Nanobody design against an Alcaligenaceae antibiotic biosynthesis monooxygenase

The target was a protein from Alcaligenaceae annotated as an antibiotic biosynthesis monooxygenase, and the binder was a nanobody of 125 residues.

Target sequence: MFVNLIYFPEIKKGKEEAFLAWFDESNRRLSSFPGFVRRTLLEPVSAGQYVGLIEHASKKTFMDMHHSPTQAELRMLGRSIFDGEPDPQFYEIVRGV

Starting nanobody: QVQLVETGGGLVQAGGSLRLSCAASGRTFSIATMAWFRQAPGTEREFVALINRDGSTKYADSVKGRFVISRDNDKNMAYLQMNSLKSEDTAIYYCGASIYDAFGYGYHEGYYKYWGQGTQVTVSS

In silico complex, binder last:
Amino acid sequence: MFVNLIYFPEIKKGKEEAFLAWFDESNRRLSSFPGFVRRTLLEPVSAGQYVGLIEHASKKTFMDMHHSPTQAELRMLGRSIFDGEPDPQFYEIVRGV
Amino acid sequence: QVQLVETGGGLVQAGGSLRLSCAASGRTFSIATMAWFRQAPGTEREFVALINRDGSTKYADSVKGRFVISRDNDKNMAYLQMNSLKSEDTAIYYCGASIYDAFGYGYHEGYYKYWGQGTQVTVSS
Repeated sequence: MFVNLIYFPEIKKGKEEAFLAWFDESNRRLSSFPGFVRRTLLEPVSAGQYVGLIEHASKKTFMDMHHSPTQAELRMLGRSIFDGEPDPQFYEIVRGV
Repeated sequence: QVQLVETGGGLVQAGGSLRLSCAASGRTFSIATMAWFRQAPGTEREFVALINRDGSTKYADSVKGRFVISRDNDKNMAYLQMNSLKSEDTAIYYCGASIYDAFGYGYHEGYYKYWGQGTQVTVSS
């Protein structure tokens, strides 16, 4: 199973509600793609940044979704929310329950 | 559809310089990001540099200060000026292109839909 951990940059002042709505809309629109497993937003327990936890059946199914016009549109909308760009980190799950 | 062709590879002594070129053809008006990746034998393809349509750039830490990426939108060309070459720079260099804004994903080879055939760079000591 493929995992993308997305470290979100600082959210622009006054844009926190828009960020949460954008992540929820992204979940709604991207959940229909082949290989979708789950999308979760993590809030830091202490000082830190929001993290998106994105799970897909494989790297291939993630990249097929990532190359879609749907994903591109959502990325464009996201630019108005952040001071900077997200930092995605790719993983494979090797242990779990 | 976009086609990419790399040129400018070859054999160079350590400390030397090379300039790689990537010519794009086809539906080139749609290209948002062009990038260089490299692959040494027995390794995965690794990010080198990218350039967006607006001229903004990003570099791998291993090449910062030595390599310069540039772009000529009128000629649909991307260039990689490689200076102070080291033996660890020996690799096949690939040009990649995407029609979408990278938004943090430009370091990952999977972001790029179009690829050239690669050009060999060999740095002798």

The site on the target combined a largely helical stretch from Lys59 to Arg79, loop residues between Phe82 and Pro86, and strand residues including Asn4, Pro88 and Phe90. Residues are numbered sequentially along each chain, without an antibody numbering scheme. Every structure and outcome here was computed, and nothing was measured experimentally.

Each step was compared with the parent, meaning the best design up to that point. All the substitutions lay in the nanobody's third hypervariable loop, CDR3. The starting design could not be placed on the target with confidence.

Step 1. Tryptophan in place of the binder's Tyr105 was expected to hurt binding. The substitution enlarged the aromatic ring and removed the hydroxyl, but neither version had a reliable pose, so no contact could explain the result.

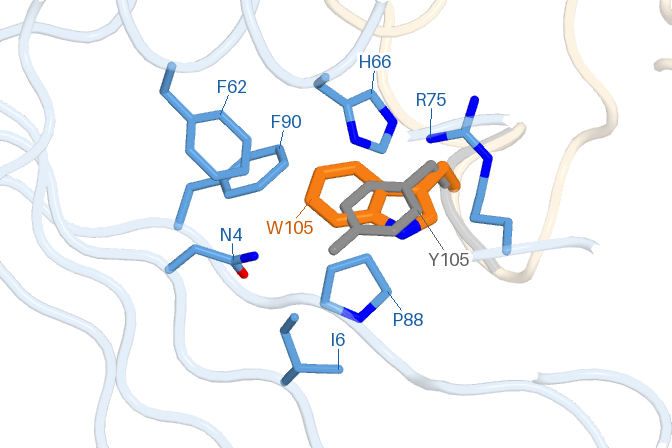
Tryptophan (new side chain, orange) in place of Tyr105 (old side chain, gray), with target residues in blue, including Asn4, His66, Pro88 and Phe90. In every panel, a dashed line is a polar contact in that particular model; the text goes by what most predictions agree on, which may be fewer bonds.

Step 2. Lysine in place of Gly104, tyrosine in place of His108 and arginine in place of Tyr112 were together expected to hurt. The loop gained positive charge and lost a flexible glycine, while its position on the target remained uncertain. The loss could not be assigned to any one substitution.

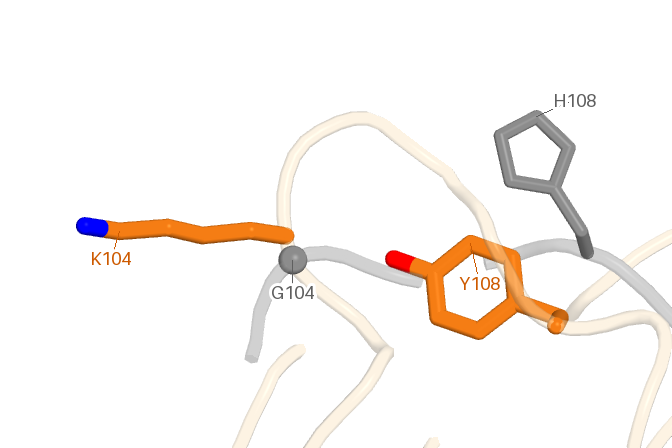
Lysine in place of Gly104 and tyrosine in place of His108, with the old binder laid onto the new pose and no target residue near enough to draw.

Step 3. On its own, arginine in place of Tyr112 was also expected to hurt. Exchanging the aromatic ring for a long, charged side chain was thus unfavorable without the other changes, although there was still no dependable interface to show why.

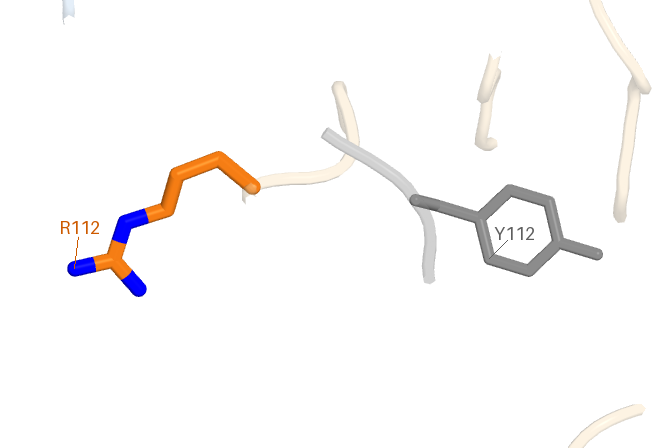
Arginine in place of Tyr112, with the old binder superposed on the new pose and no target residue within drawing distance.

Step 4. Glycine in place of Tyr112 was expected to weaken binding, and the pose stayed unresolved. Since both arginine and glycine fared worse than tyrosine, the ring may have helped support the nanobody's own loop, but no contacts were available to confirm this.

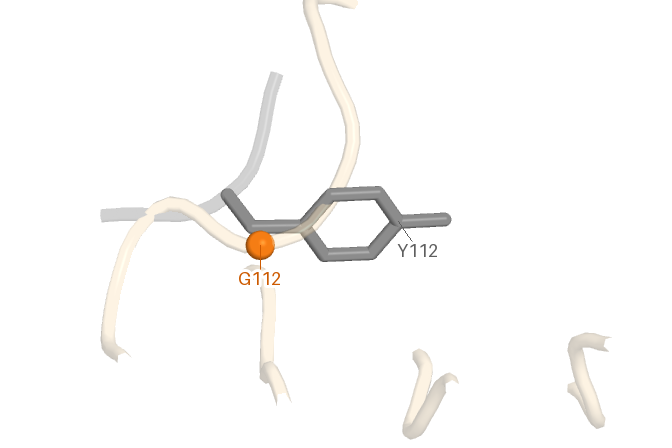
Glycine in place of Tyr112, with the old binder laid onto the new pose and no target residue close enough to show.

Step 5. With arginine in place of Tyr105, the design was expected to suffer. The positive charge brought no credible pose, which left the reason open. The starting sequence remained the parent.

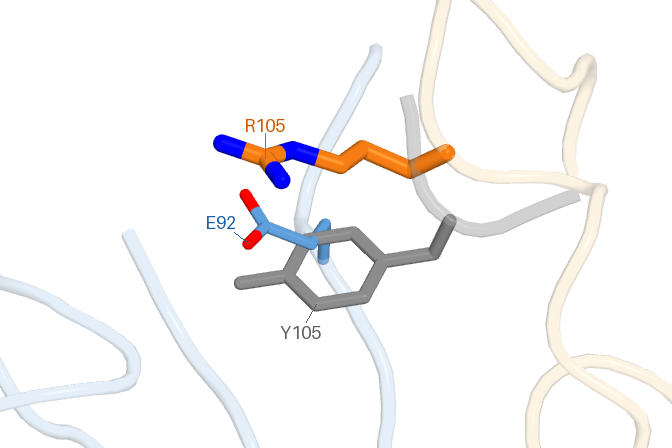
Arginine in place of Tyr105, with the old binder laid onto the new pose and the target's Glu92 drawn.

Step 6. Phenylalanine in place of both Tyr100 and Gly104, along with valine in place of Tyr105, was expected to hurt. The more hydrophobic loop still found no convincing position on the target, and the individual effects could not be separated.

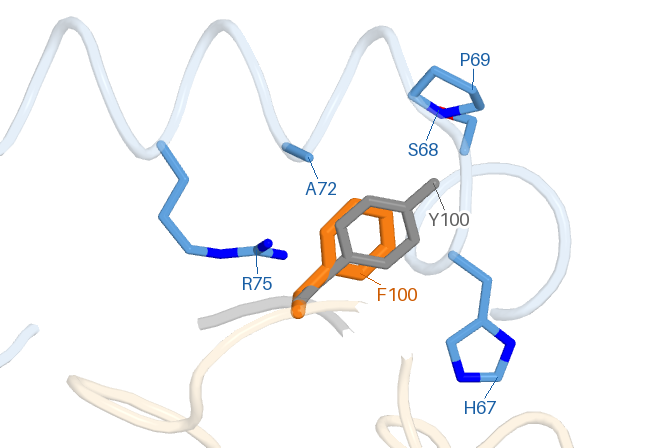
Phenylalanine in place of Tyr100, shown with the target's His67, Ser68, Pro69, Ala72 and Arg75.

Step 7. Histidine in place of Tyr111 was expected to help greatly. The nanobody now took up a confident pose, in which His111 hydrogen-bonded to the target's His66 and used its backbone to hydrogen-bond to the target's His67. An imidazole is shorter than a tyrosine side chain and can donate or accept hydrogen bonds, so it plausibly suited this polar end of the helix better. This design became the parent.

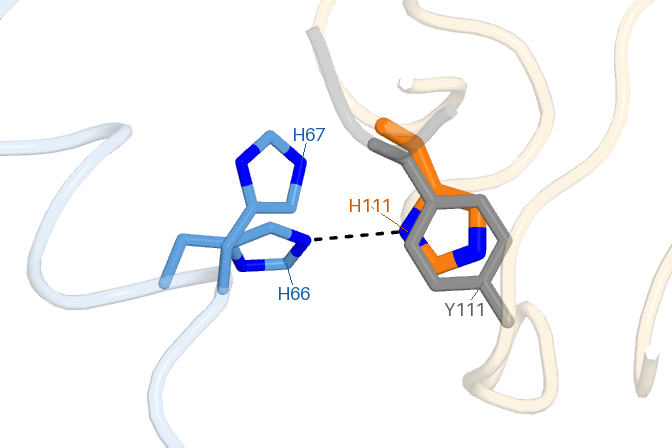
Histidine in place of Tyr111, beside the target's His66 and His67.

Step 8. Glycine in place of Asp101 was expected to hurt. The aspartate had formed a salt bridge with the target's Arg79, whereas glycine only grazed Arg75 and Arg79. Nearby, the binder's Phe103 gained packing against the target's Gly78 and Phe82 and lost it against Glu85. That rearrangement apparently did not make up for the missing charge pair.

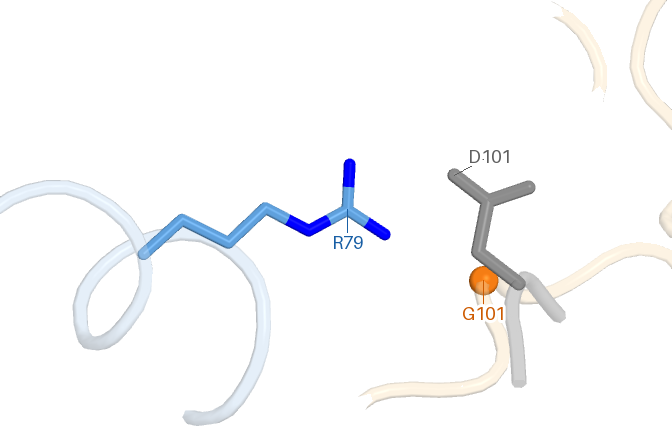
Glycine in place of Asp101, shown with the target's Arg79.

Step 9. Threonine in place of Tyr100, serine in place of Asp101 and valine in place of Tyr105 were expected to hurt severely, and the pose was no longer reliable. In the parent, Tyr100 had rested against the target's His67 and Ala72 and hydrogen-bonded to the His67 backbone, while Asp101 paired with Arg79. Tyr105 had hydrogen-bonded to the target's Asn4 and lain against Phe62, His66, Pro88 and Phe90. The small replacements probably could not span these gaps or supply the charge, though the share of each was unknown.

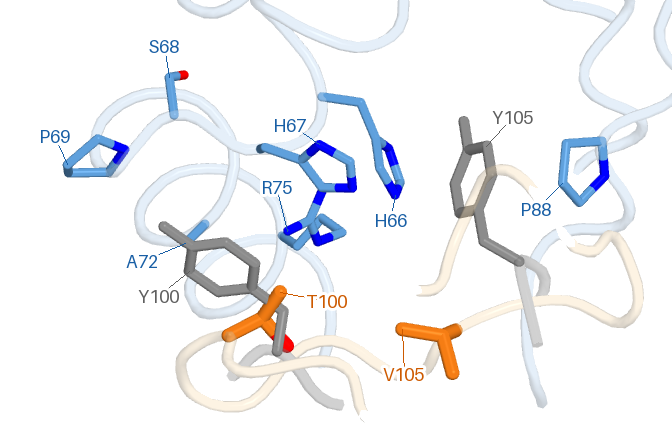
Valine in place of Tyr105 and threonine in place of Tyr100, laid onto the earlier design's pose near the target's His66, His67, Ala72 and Pro88.

Step 10. A large loss was expected from asparagine in place of Asp101. The salt bridge to the target's Arg79 went, and confidence in the whole pose went with it. Asparagine has nearly the shape of aspartate but is neutral, so this result and the glycine variant both pointed to the negative charge as the useful feature. The contacts did not explain why asparagine fared worse than glycine.

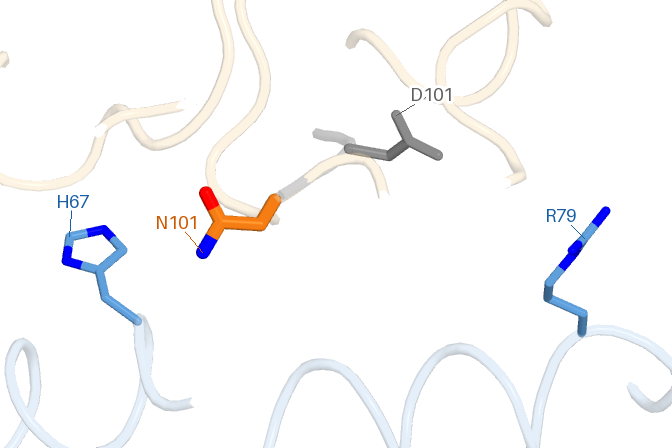
Asparagine in place of Asp101, with the target's His67 and Arg79.

Step 11. Valine in place of Gly110 was expected to help. It kept glycine's backbone hydrogen bond to the target's His67 and added side-chain contact with Met63 and Phe90, probably filling a hydrophobic space that glycine had left empty. The binder's Tyr100 lost its hydrogen bond to the His67 backbone but gained contact with Ser68 and Pro69, and Phe103 settled against the target's Gly78. Val110 was carried forward alongside His111.

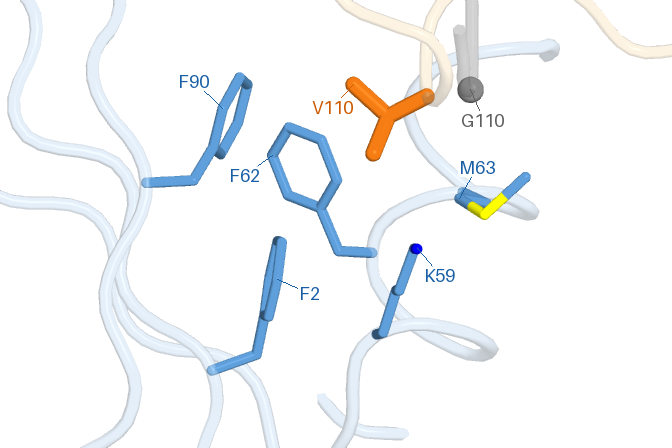
Valine in place of Gly110, among the target's Phe2, Lys59, Phe62, Met63 and Phe90.

Step 12. Leucine in place of Tyr105, with serine in place of both Val110 and His111, was expected to hurt badly. No trustworthy pose remained. Leucine lacked the ring and hydroxyl with which Tyr105 had engaged the target, and the serines removed both the hydrophobic group against Met63 and Phe90 and the imidazole beside His66. Any of these losses could have contributed.

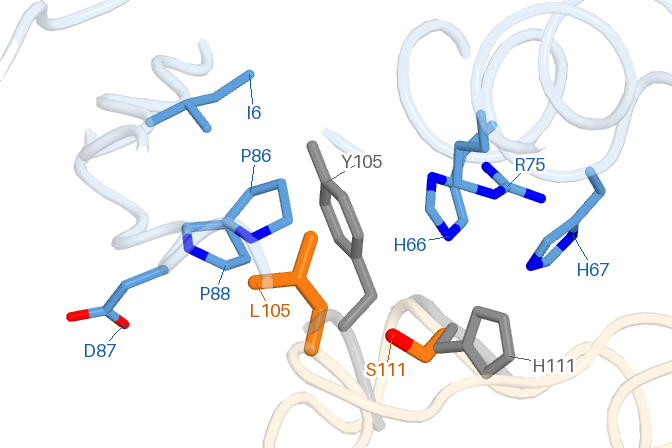
Leucine in place of Tyr105 and serine in place of His111, laid onto the earlier design's pose near the target's Ile6, His66, His67, Arg75 and Pro88.

Step 13. Methionine in place of His108 was expected to hurt a great deal. Histidine had hydrogen-bonded to the backbone of the target's Pro88 while leaning on Phe90. Methionine touched Pro88, Gln89 and Phe90, but could not donate that hydrogen bond. The binder also lost the salt bridge from Glu109 to the target's Lys59 and the packing of Tyr105 on Arg75, although Tyr100 regained its bond to the His67 backbone. The wider nonpolar contact seemed a poor exchange for a directional bond that may have held the loop in register.

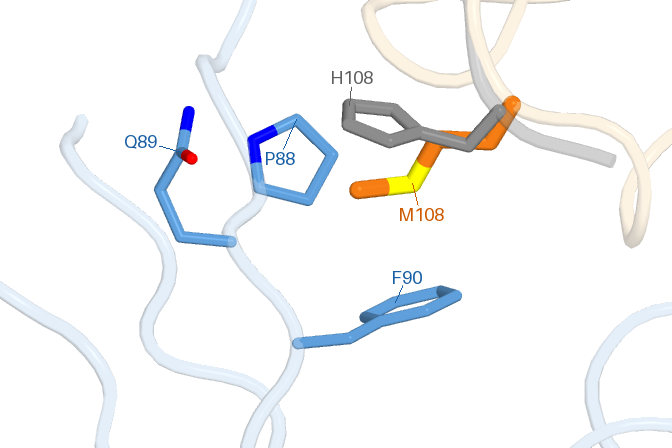
Methionine in place of His108, against the target's Pro88, Gln89 and Phe90.

Step 14. For tryptophan in place of Val110, the expected effect was strongly harmful. The indole extended valine's contacts to the target's Lys59, Phe62 and His66, and the backbone bond to His67 survived. However, the binder's His108 lost its hydrogen bond to the Pro88 backbone, Glu109 lost its salt bridge to Lys59, and Tyr100 came away from Ser68. The space apparently had room for more than glycine, but could take tryptophan only by disturbing its neighbors.

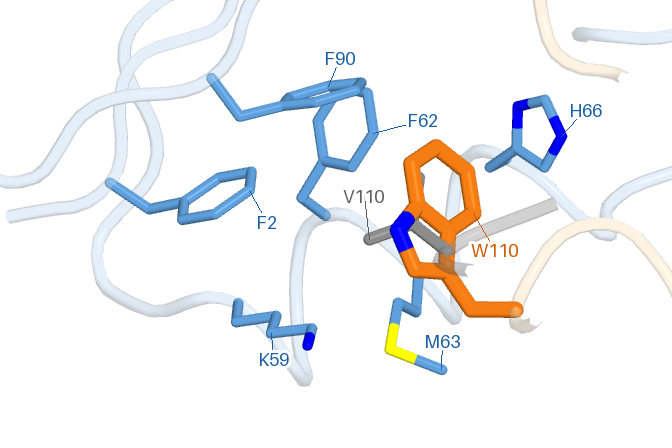
Tryptophan in place of Val110, with the target's Phe2, Lys59, Phe62, Met63, His66 and Phe90.

Step 15. Tryptophan in place of Phe103 was expected to make little difference. Either ring lay against the target's Arg75, Gly78, Arg79, Phe82, Glu85 and Pro86, while the binder's Tyr100 traded contact with Pro69 for a hydrogen bond to the His67 backbone. This patch seemed to accommodate the larger ring without rewarding it, and the parent kept phenylalanine.

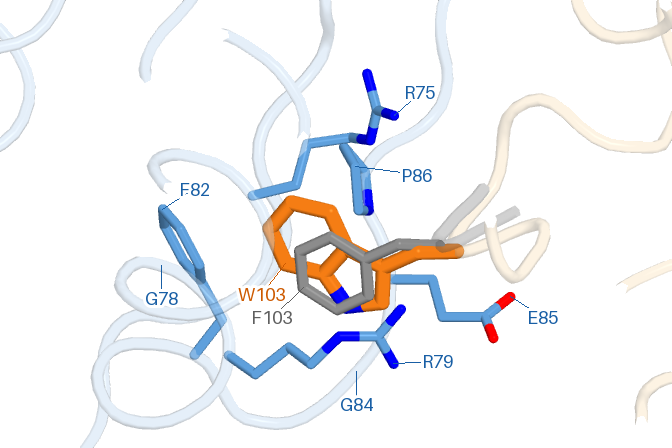
Tryptophan in place of Phe103, near the target's Arg75, Gly78, Arg79, Phe82, Glu85 and Pro86.

Step 16. Valine in place of Ile99, proline in place of Ala102 and methionine in place of Lys113 were together expected to help. The contacts did not explain the gain. Position 99 made no consistent contact before or after, position 102 still only brushed the target's Arg75, and methionine rested on His67 as lysine had. Proline may have stiffened the loop, or a neutral side chain may have suited His67 better, but none of these substitutions was tested alone. All three were kept.

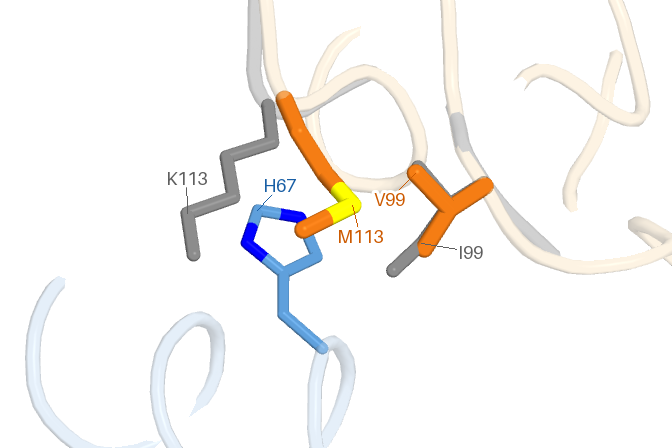
Methionine in place of Lys113 and valine in place of Ile99, with the target's His67.

The design from step 16 was the best overall, with Val99, Pro102, Val110, His111 and Met113 distinguishing it from the start. It had a confident modelled interface and was expected to bind far better than the starting nanobody.

Final nanobody: QVQLVETGGGLVQAGGSLRLSCAASGRTFSIATMAWFRQAPGTEREFVALINRDGSTKYADSVKGRFVISRDNDKNMAYLQMNSLKSEDTAIYYCGASVYDPFGYGYHEVHYMYWGQGTQVTVSS

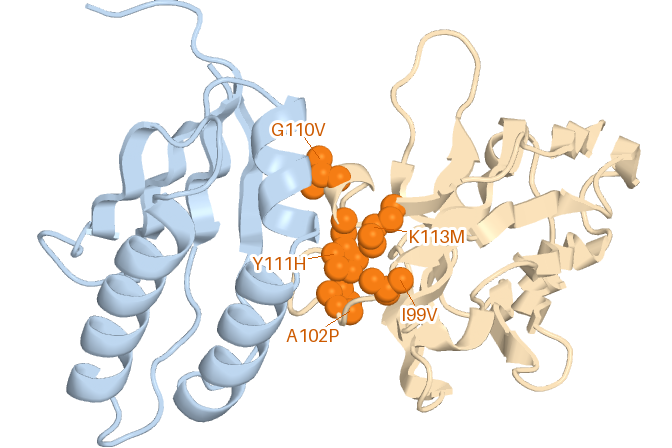
The whole final complex, with the target in pale blue, the binder in pale orange and the side chains that differ from the start as orange spheres.

For this target, the predictions favored a CDR3 that combined specific polar bonds with well-fitted hydrophobic groups. The clearest preferences were for histidine at binder position 111 beside the target's His66, a negative charge at 101 facing Arg79, a hydrogen-bonding histidine at 108 beside the Pro88 backbone, and a compact hydrophobic residue at 110 against Phe62, Met63 and Phe90.

Aromatic residues supplied much of the remaining modelled interface: Tyr100 against the target's His67, Ser68 and Ala72, phenylalanine or tryptophan at 103 between Arg75 and Pro86, and Tyr105 reaching Asn4. The tyrosines' individual contributions were never isolated in a confident pose. Salt bridges from the binder's Glu109 to the target's Lys59, and from Lys58 in CDR2 to the target's Glu85, completed the arrangement, though neither binder residue was varied.

The predictions argued against neutralizing position 101, giving up the hydrogen bond at 108, overfilling 110 or shrinking several contact residues at once. Additional packing was favored when it left most of the surrounding hydrogen bonds and the salt bridges intact.